A nanobody against the Rep endonuclease domain of Bean golden yellow mosaic virus

A tyrosine on a helix is the landmark of this site, with a hydrophobic patch beside it and acidic side chains nearby. It belongs to our target, the endonuclease domain of the replication-associated protein (Rep) of Bean golden yellow mosaic virus. All structures and outcomes here are computed, not measured.

Target sequence: RVQSKNYFLTYPRCTIPKEEALSQLQKIHTTTNKKFIKVCEERHDNGEPHLHALIQFEGKFICTNKRLFDLVSTTRSAHFHPNIQGAKSSSDVKEYIDKDGVTIEWGQF

Starting nanobody: QLQLVESGGGLVQAGGSMRLSCAASRNVVSYAMGWHRQAPGKQRELVAKIRLGSTYYADSVKGRFTISRDNTKNTVYLQMNSLKVEDTAVYYCAAFDFDDMHLYWGQGTQVTVSS

Backbone model:
């Protein structure tokens, strides 16, 4: 159970493109309105793709469903379960995940 | 509380090389470490990042700069080769802690490239 205004999500070995991931995250029903979402594509040295996402809610949101933020591949019958962390500072997280040409945003930070 | 101390800056001629060091006050193996720079009158920009062997470089420095780390010394390096006048900036070490989601900054070190 996590209670936070800001959520940092890490999807290991996730091949979903950042545009599709953003679309799926926007569509998730949440009892607190989403304010801002940023998705970043990242690769490790071994070539494995990873995604990071920052989700900011308009107020504190309580996440009791650990599957709430799962992403589903549109071309394979697979889903990707993220590590879910609450973040005290959304600006520190956003600054960390900013990369030229590998990020996409929705909303107003 | 994590402290970061940069060193190695100074004056260098264009075409020259310089290595910056960032000493961390504790173990940072699990952190994402990076170098940013801020030139006069410009916004601070990401130069390079390293985490668990994965590296990233800004297009303006690719092929010229190399980020590396020595975990036995809790130190991160930026090797800067083929320096240009436009590389003149204050260079900042940064560390991102995935446990508390906090970004730590050093005090910065001046790099001046003269023609």
């Amino acid at each position: 159970r996590v209670q936070s205004k800001n959520y940092f999500l890490t999807y290991p070995r996730c091949t979903i493109p950042k545009e599709e991931a953003l679309s799926q995250l926007q569509k998730i029903h949440t009892t607190t309105n989403k304010k801002f979402i940023k998705v970043c594509e990242e690769r490790h040295d071994n070539g494995e793709p990873h995604l990071h996402a920052l989700i900011q809610f308009e107020g504190k949101f309580i996440c009791t469903n650990k599957r709430l933020f799962d992403l589903v591949s549109t071309t394979r019958s697979a889903h990707f379960h993220p590590n879910i962390q609450g973040a005290k500072s959304s600006s520190d997280v956003k600054e960390y995940i900013d990369k030229d040409g590998v990020t996409i945003e929705w909303g107003q930070f | 509380q994590l402290q970061l101390v940069e060193s190695g800056g100074g004056l260098v001629q264009a075409g020259g090389s310089m290595r910056l060091s960032c000493a961390a006050s504790r173990n940072v193996v699990s952190y994402a470490m990076g170098w940013h720079r801020q030139a006069p009158g410009k916004q601070r920009e990401l130069v390079a990042k390293i985490r668990l062997g994965s590296t990233y470089y800004a297009d303006s420095v690719k092929g010229r700069f190399t980020i590396s780390r020595d975990n036995t010394k809790n130190t991160v390096y930026l090797q800067m080769n083929s320096l240009k006048v436009e590389d003149t900036a204050v260079y900042y070490c940064a560390a991102f802690d995935f446990d508390d989601m906090h970004l730590y900054w050093g005090q910065g070190t001046q790099v001046t490239v003269s023609s």

Numbering runs sequentially along each chain, not by an antibody scheme. At the start, the binder's CDR3 lies across target Phe8, Val93 and Tyr96, its CDR2 reaches target His44, and its framework meets target Glu95. This design is the first running best.

Design 1. The swaps are K49Y, S54P and M101L. Binder Lys49 rests on target Tyr96, close to the like charge of Lys99; binder Ser54 meets target His44; and binder Met101 covers target Phe8, Gln85, Ala87 and Val93. Introducing the three lowers predicted affinity. The model finds no reliable pose, so we cannot assign the loss to any one swap.

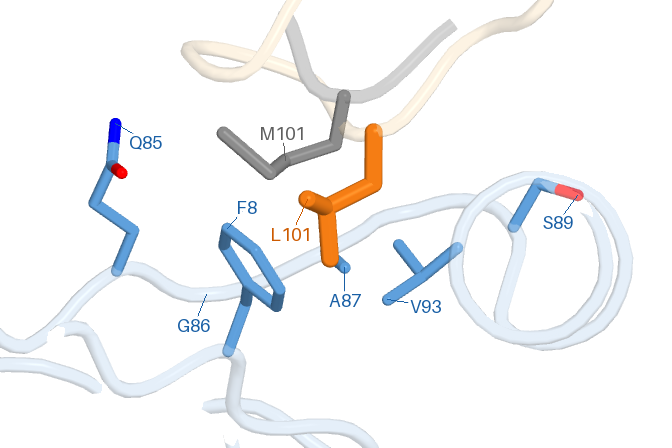
M101L overlaid on the earlier pose, with the old side chain gray, the new one orange, and target residues including Phe8, Gln85 and Val93 blue. Here and below, any dashes link polar atoms that lie close in one sampled model; the text counts only contacts that most of the models share.

Design 2. G53Q, S54H and M101T change binder Gly53, which has no stable contact, along with the serine on target His44 and the methionine on the hydrophobic patch. The predicted verdict is weaker binding. The placement is uncertain; threonine may be too short for the patch, though either CDR2 swap could also be responsible.

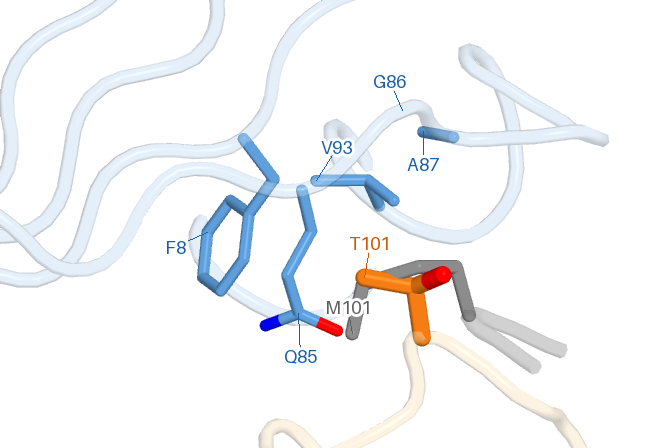
M101T beside target Phe8, Gln85, Ala87 and Val93.

Design 3. F96L, D100T and H102Y all fall in CDR3. Binder Phe96 lies against target Val93 and Tyr96, binder Asp100 has no regular partner, and binder His102 grazes target Asp92. In the model, the set appears to compromise binding. No dependable pose emerges, but I suspect F96L, since it replaces the residue most involved in the interface.

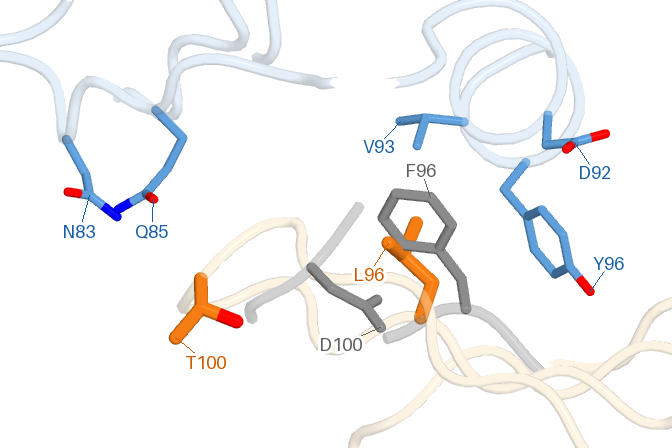
F96L and D100T with target Gln85, Asp92, Val93 and Tyr96.

Design 4. Here we have Y56G, M101L and L103N. Binder Tyr56 brushes target Lys99 and Asp100, binder Met101 covers the hydrophobic patch, and binder Leu103 leans on target Asp92 and Glu95, its backbone hydrogen-bonded to Asp92. Introducing these swaps greatly raises predicted affinity, and all three are carried forward as the running best. Leu101 keeps the methionine's partners, while Asn103 retains the backbone bond and adds hydrogen bonds to target Glu95 and the Asp92 backbone. Gly56 just reaches target Asp45. Elsewhere, binder Lys49 now bonds to the backbones of target Arg43 and Asp100, and the binder's Thr55 backbone to target Asn46, although binder Arg44 loses its salt bridge to target Glu95. An amide probably suits the acidic helix better than leucine does, and removing the tyrosine may let CDR2 settle, but the contributions cannot be separated.

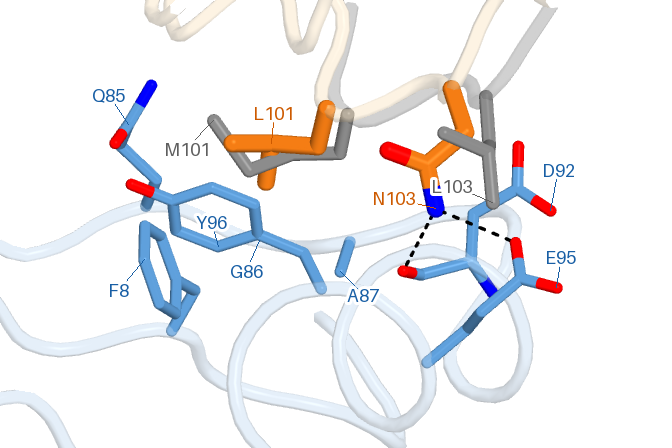
M101L and L103N with target Phe8, Gln85, Asp92 and Glu95.

Design 5. G56R puts a long, charged side chain where the binder's glycine lightly touches target Asp45. The computed verdict is much weaker binding. The arginine finds no lasting partner and the pose shifts: binder Lys49 loses its bonds to the target backbone, and binder His36 comes off target Lys99. The likely reading is that this pose leaves little room at position 56, even for a charge that complements the nearby aspartate.

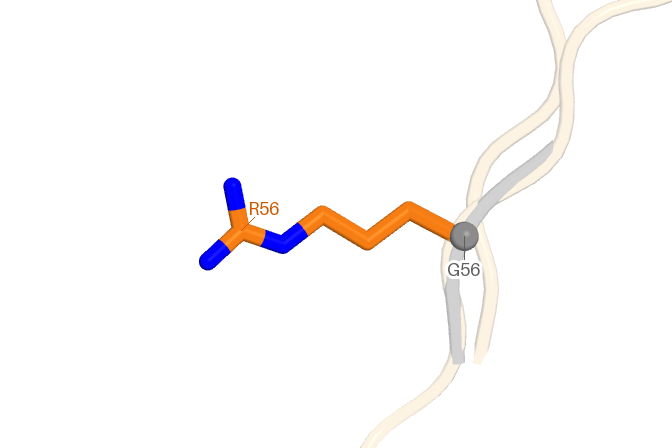
G56R with the old binder overlaid on the new pose and no target residue near enough to draw.

Design 6. G53A adds a methyl group to binder Gly53, which skims target Asn46. The swap appears neutral for predicted binding, and the running best keeps its glycine. Ala53 makes a backbone hydrogen bond to that asparagine, so a small side chain seems to fit without offering a clear gain.

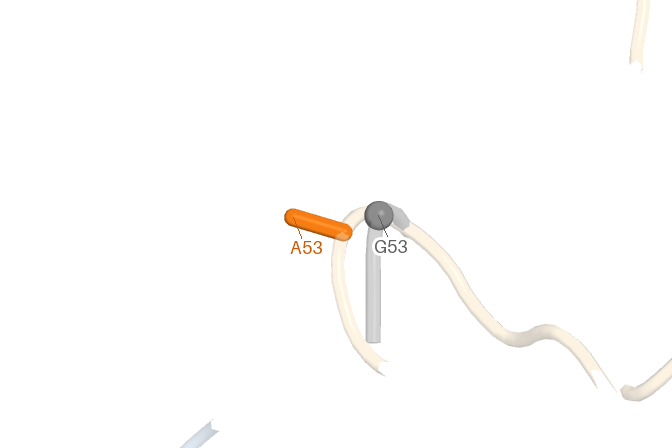
G53A, with no target residue near enough to draw.

Design 7. F96L, H102Y and N103L come together. In the running best, binder Phe96 contacts target Phe8, Val93 and Tyr96, binder His102 hydrogen-bonds to target Asp92, and binder Asn103 bonds to target Asp92 and Glu95. Introducing them sharply lowers predicted affinity. The binder cannot be placed reliably, plausibly because it gives up both an aromatic ring and an amide along the helix.

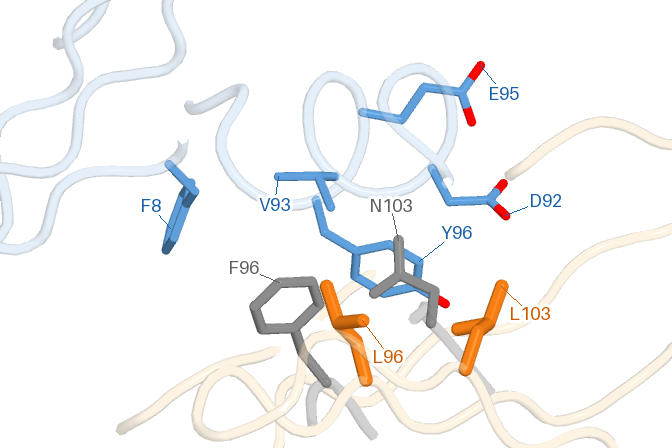
F96L and N103L with target Phe8, Asp92, Val93, Glu95 and Tyr96.

Design 8. Next are K49A, S54G and L101N. Binder Lys49 has its bonds to the target backbone and a salt bridge to target Asp100, binder Ser54 sits against target His44, and binder Leu101 covers the hydrophobic patch. Predicted binding comes out far worse. There is no trustworthy pose to inspect, but removing the lysine's charge and putting an amide on a greasy surface could each be costly.

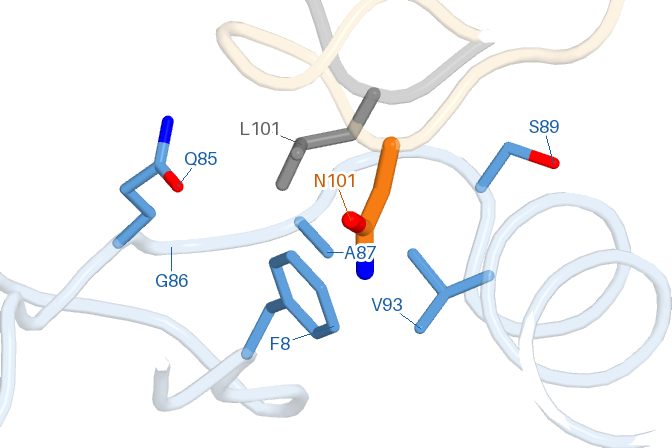
L101N overlaid on the earlier pose, near target Phe8, Gln85, Ala87 and Val93.

Design 9. G56Y, F96L and N103L replace the binder's glycine near target Asp45, its ring on target Tyr96 and its amide on target Glu95. The combination appears to compromise modelled binding severely, and the pose is unresolved. Two swaps undo changes from design 4 and the third trims a hydrophobic contact, so any of them could contribute.

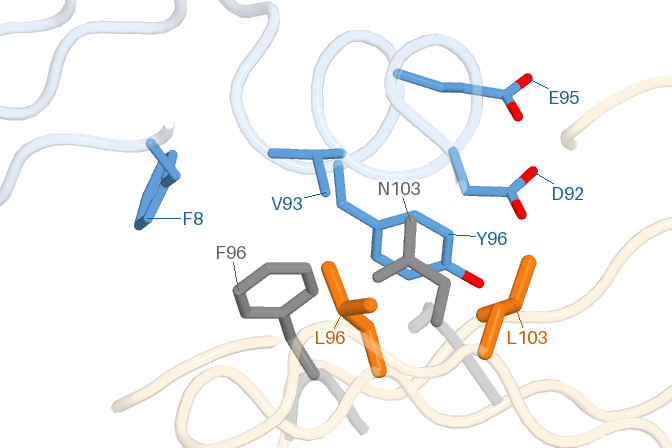
F96L and N103L among target Phe8, Asp92, Val93, Glu95 and Tyr96.

Design 10. F96L now comes alone, at the binder residue that lies against target Phe8, Val93 and Tyr96. Introducing it greatly lowers predicted affinity and leaves no convincing pose. Leucine is hydrophobic too, so the position probably needs the broad, flat ring to meet its aromatic neighbours. This swap could by itself account for designs 7 and 9, which therefore say little about their other swaps.

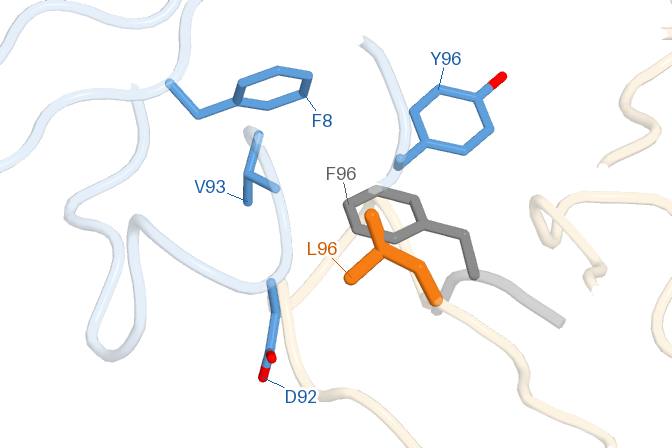
F96L beside target Phe8, Asp92, Val93 and Tyr96.

Design 11. A32H, F98W and L101W each enlarge a side chain. Binder Ala32 touches target Tyr96, and binder Leu101 sits on the patch. Binder Phe98 nestles against target Phe8, His52 and Tyr96, with a backbone bond to target Gln85. The modelled verdict is far weaker binding. No pose is secure; crowding is a reasonable guess, though we cannot say where.

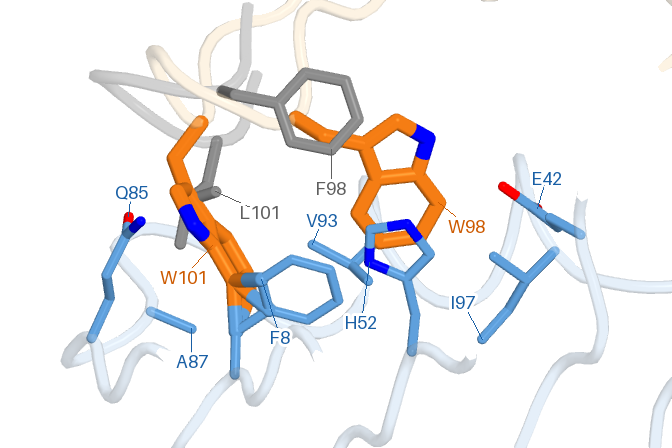
F98W and L101W with target residues including Phe8, His52, Gln85 and Val93.

Design 12. G56M, F98R and N103D alter the binder's glycine by target Asp45, its ring by target Phe8 and His52, and its amide by target Asp92 and Glu95. Together they appear to damage predicted binding badly, leaving the placement in doubt. Each has a possible cost: bulk at 56, a charge among aromatic rings at 98, and an acid facing acids at 103.

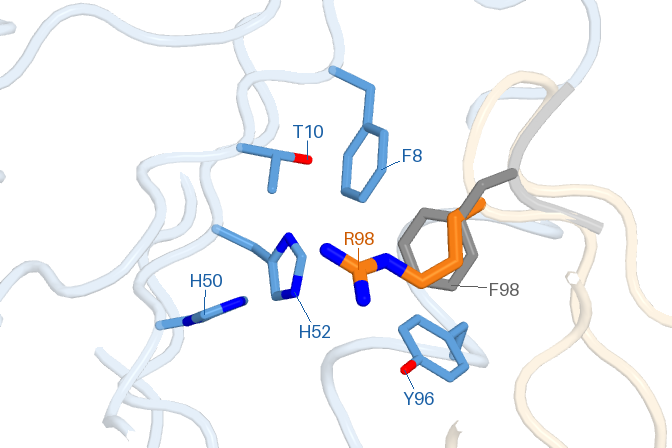
F98R overlaid on the earlier pose, near target Phe8, His52 and Tyr96.

Design 13. G53W returns to the binder glycine that skims target Asn46. Introducing tryptophan lowers predicted affinity by a wide margin. The ring makes no consistent contact, and hydrogen bonds from binder Lys49, Thr55 and Tyr57 to target Arg43, Asn46 and Asp45, respectively, disappear. Binder Arg44 and Arg51 gain salt bridges to target Glu95 and Glu42, but these do not compensate. Since alanine fits here, the extra bulk probably pries CDR2 away from the target loop.

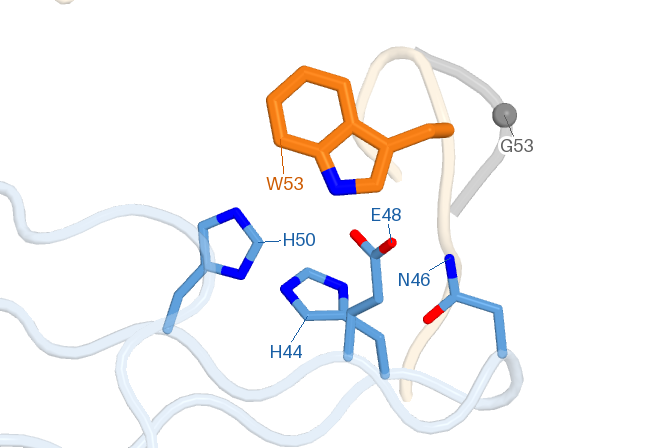
G53W beside target His44, Asn46, Glu48 and His50.

Design 14. H102S shortens the binder histidine that hydrogen-bonds to target Asp92. The predicted verdict is improved binding, and the swap joins the running best. Ser102 only grazes that aspartate, while over in CDR2 binder Lys49 gains a salt bridge to target Glu42. The local contacts do not explain the gain; perhaps the smaller residue lets the whole binder seat a little differently.

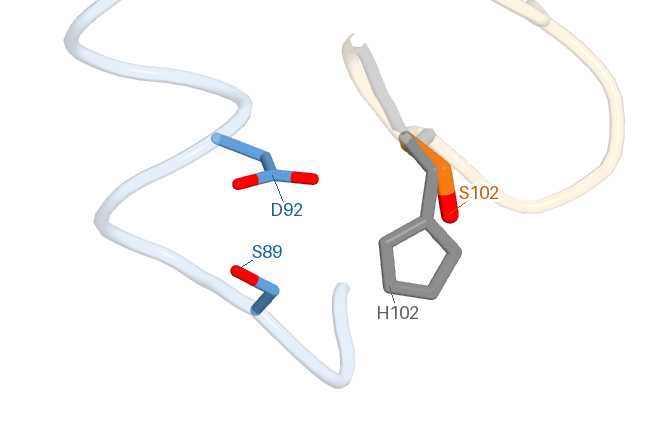
H102S beside target Ser89 and Asp92.

Design 15. The swaps are A32F, K49G and N103H. Binder Ala32 touches target Tyr96, binder Lys49 now bridges target Glu42 and Asp100 while resting on His44, and binder Asn103 holds target Asp92 and Glu95. In the model, they appear to weaken binding drastically. Without a credible pose, loss of the lysine's network is my first suspect, though the larger rings may also interfere.

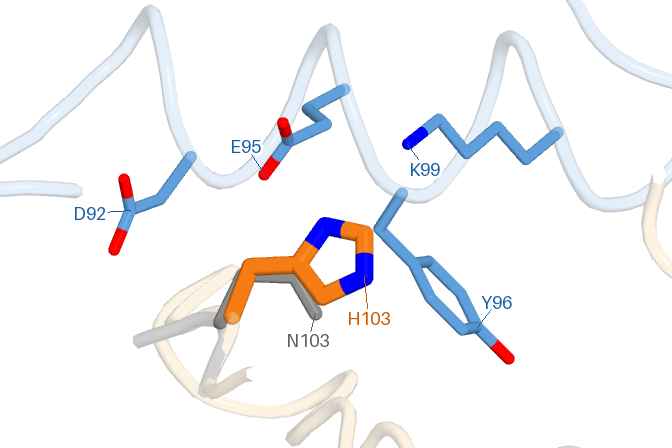
N103H overlaid on the earlier pose, near target Asp92, Glu95, Tyr96 and Lys99.

Design 16. K49Y, T55Y and N103H change the same lysine and asparagine, plus binder Thr55, whose backbone bonds to target Asp45 and Asn46. Introducing them steeply lowers predicted affinity, and no clear pose remains. Tyrosine cannot supply the lysine's salt bridges, which may explain part of the loss, but none of these swaps is tested alone.

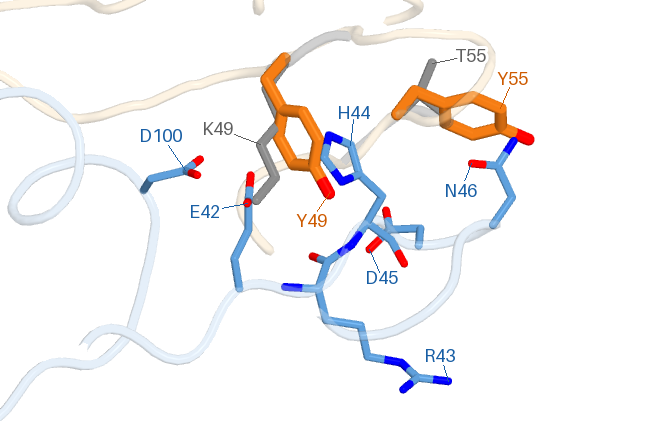
K49Y and T55Y overlaid on the earlier pose, near target Glu42, His44, Asp45, Asn46 and Asp100.

The overall best is design 14, carrying Y56G, M101L, H102S and L103N. It is predicted to bind far better than the start, with a confidently modelled interface.

Final sequence: QLQLVESGGGLVQAGGSMRLSCAASRNVVSYAMGWHRQAPGKQRELVAKIRLGSTGYADSVKGRFTISRDNTKNTVYLQMNSLKVEDTAVYYCAAFDFDDLSNYWGQGTQVTVSS

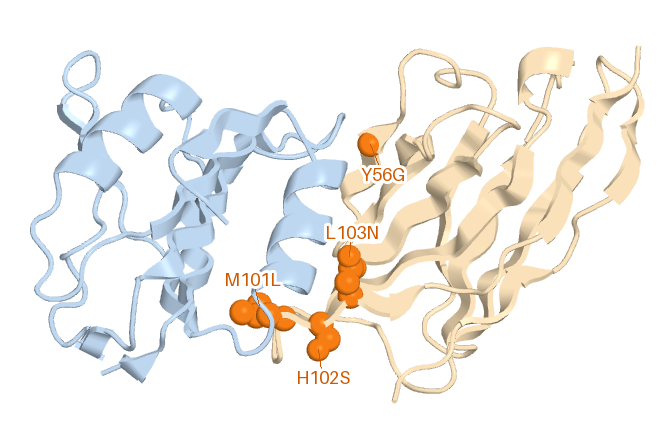
The final complex, with the target pale blue, the binder pale orange and the side chains that differ from the start as orange spheres.

The predictions favor a binder that covers target Phe8, Val93 and Tyr96 with hydrophobic CDR3 side chains: phenylalanine at binder positions 96 and 98, and leucine at 101. The evidence is firmest for binder Phe96, where even leucine is a poor substitute. Around that core, they favor polar partners for the target's acids, with binder Lys49 between target Glu42 and Asp100, and binder Asn103 against target Asp92 and Glu95, although both positions change only in combinations. Serine is preferred to histidine at binder position 102. Binder Ala32 on target Tyr96, Trp105 on target Glu95 and Lys62 on target Asp45 add to the modelled interface.

At the target loop from Arg43 to Asn46, the predictions favor close backbone contact, with glycine at binder position 56 and glycine or alanine at 53. The clearest things to avoid are bulk at those two positions and loss of the ring at 96. More tentatively, avoid polar or oversized side chains at binder positions 98 and 101, and removal of the positive charge at 49.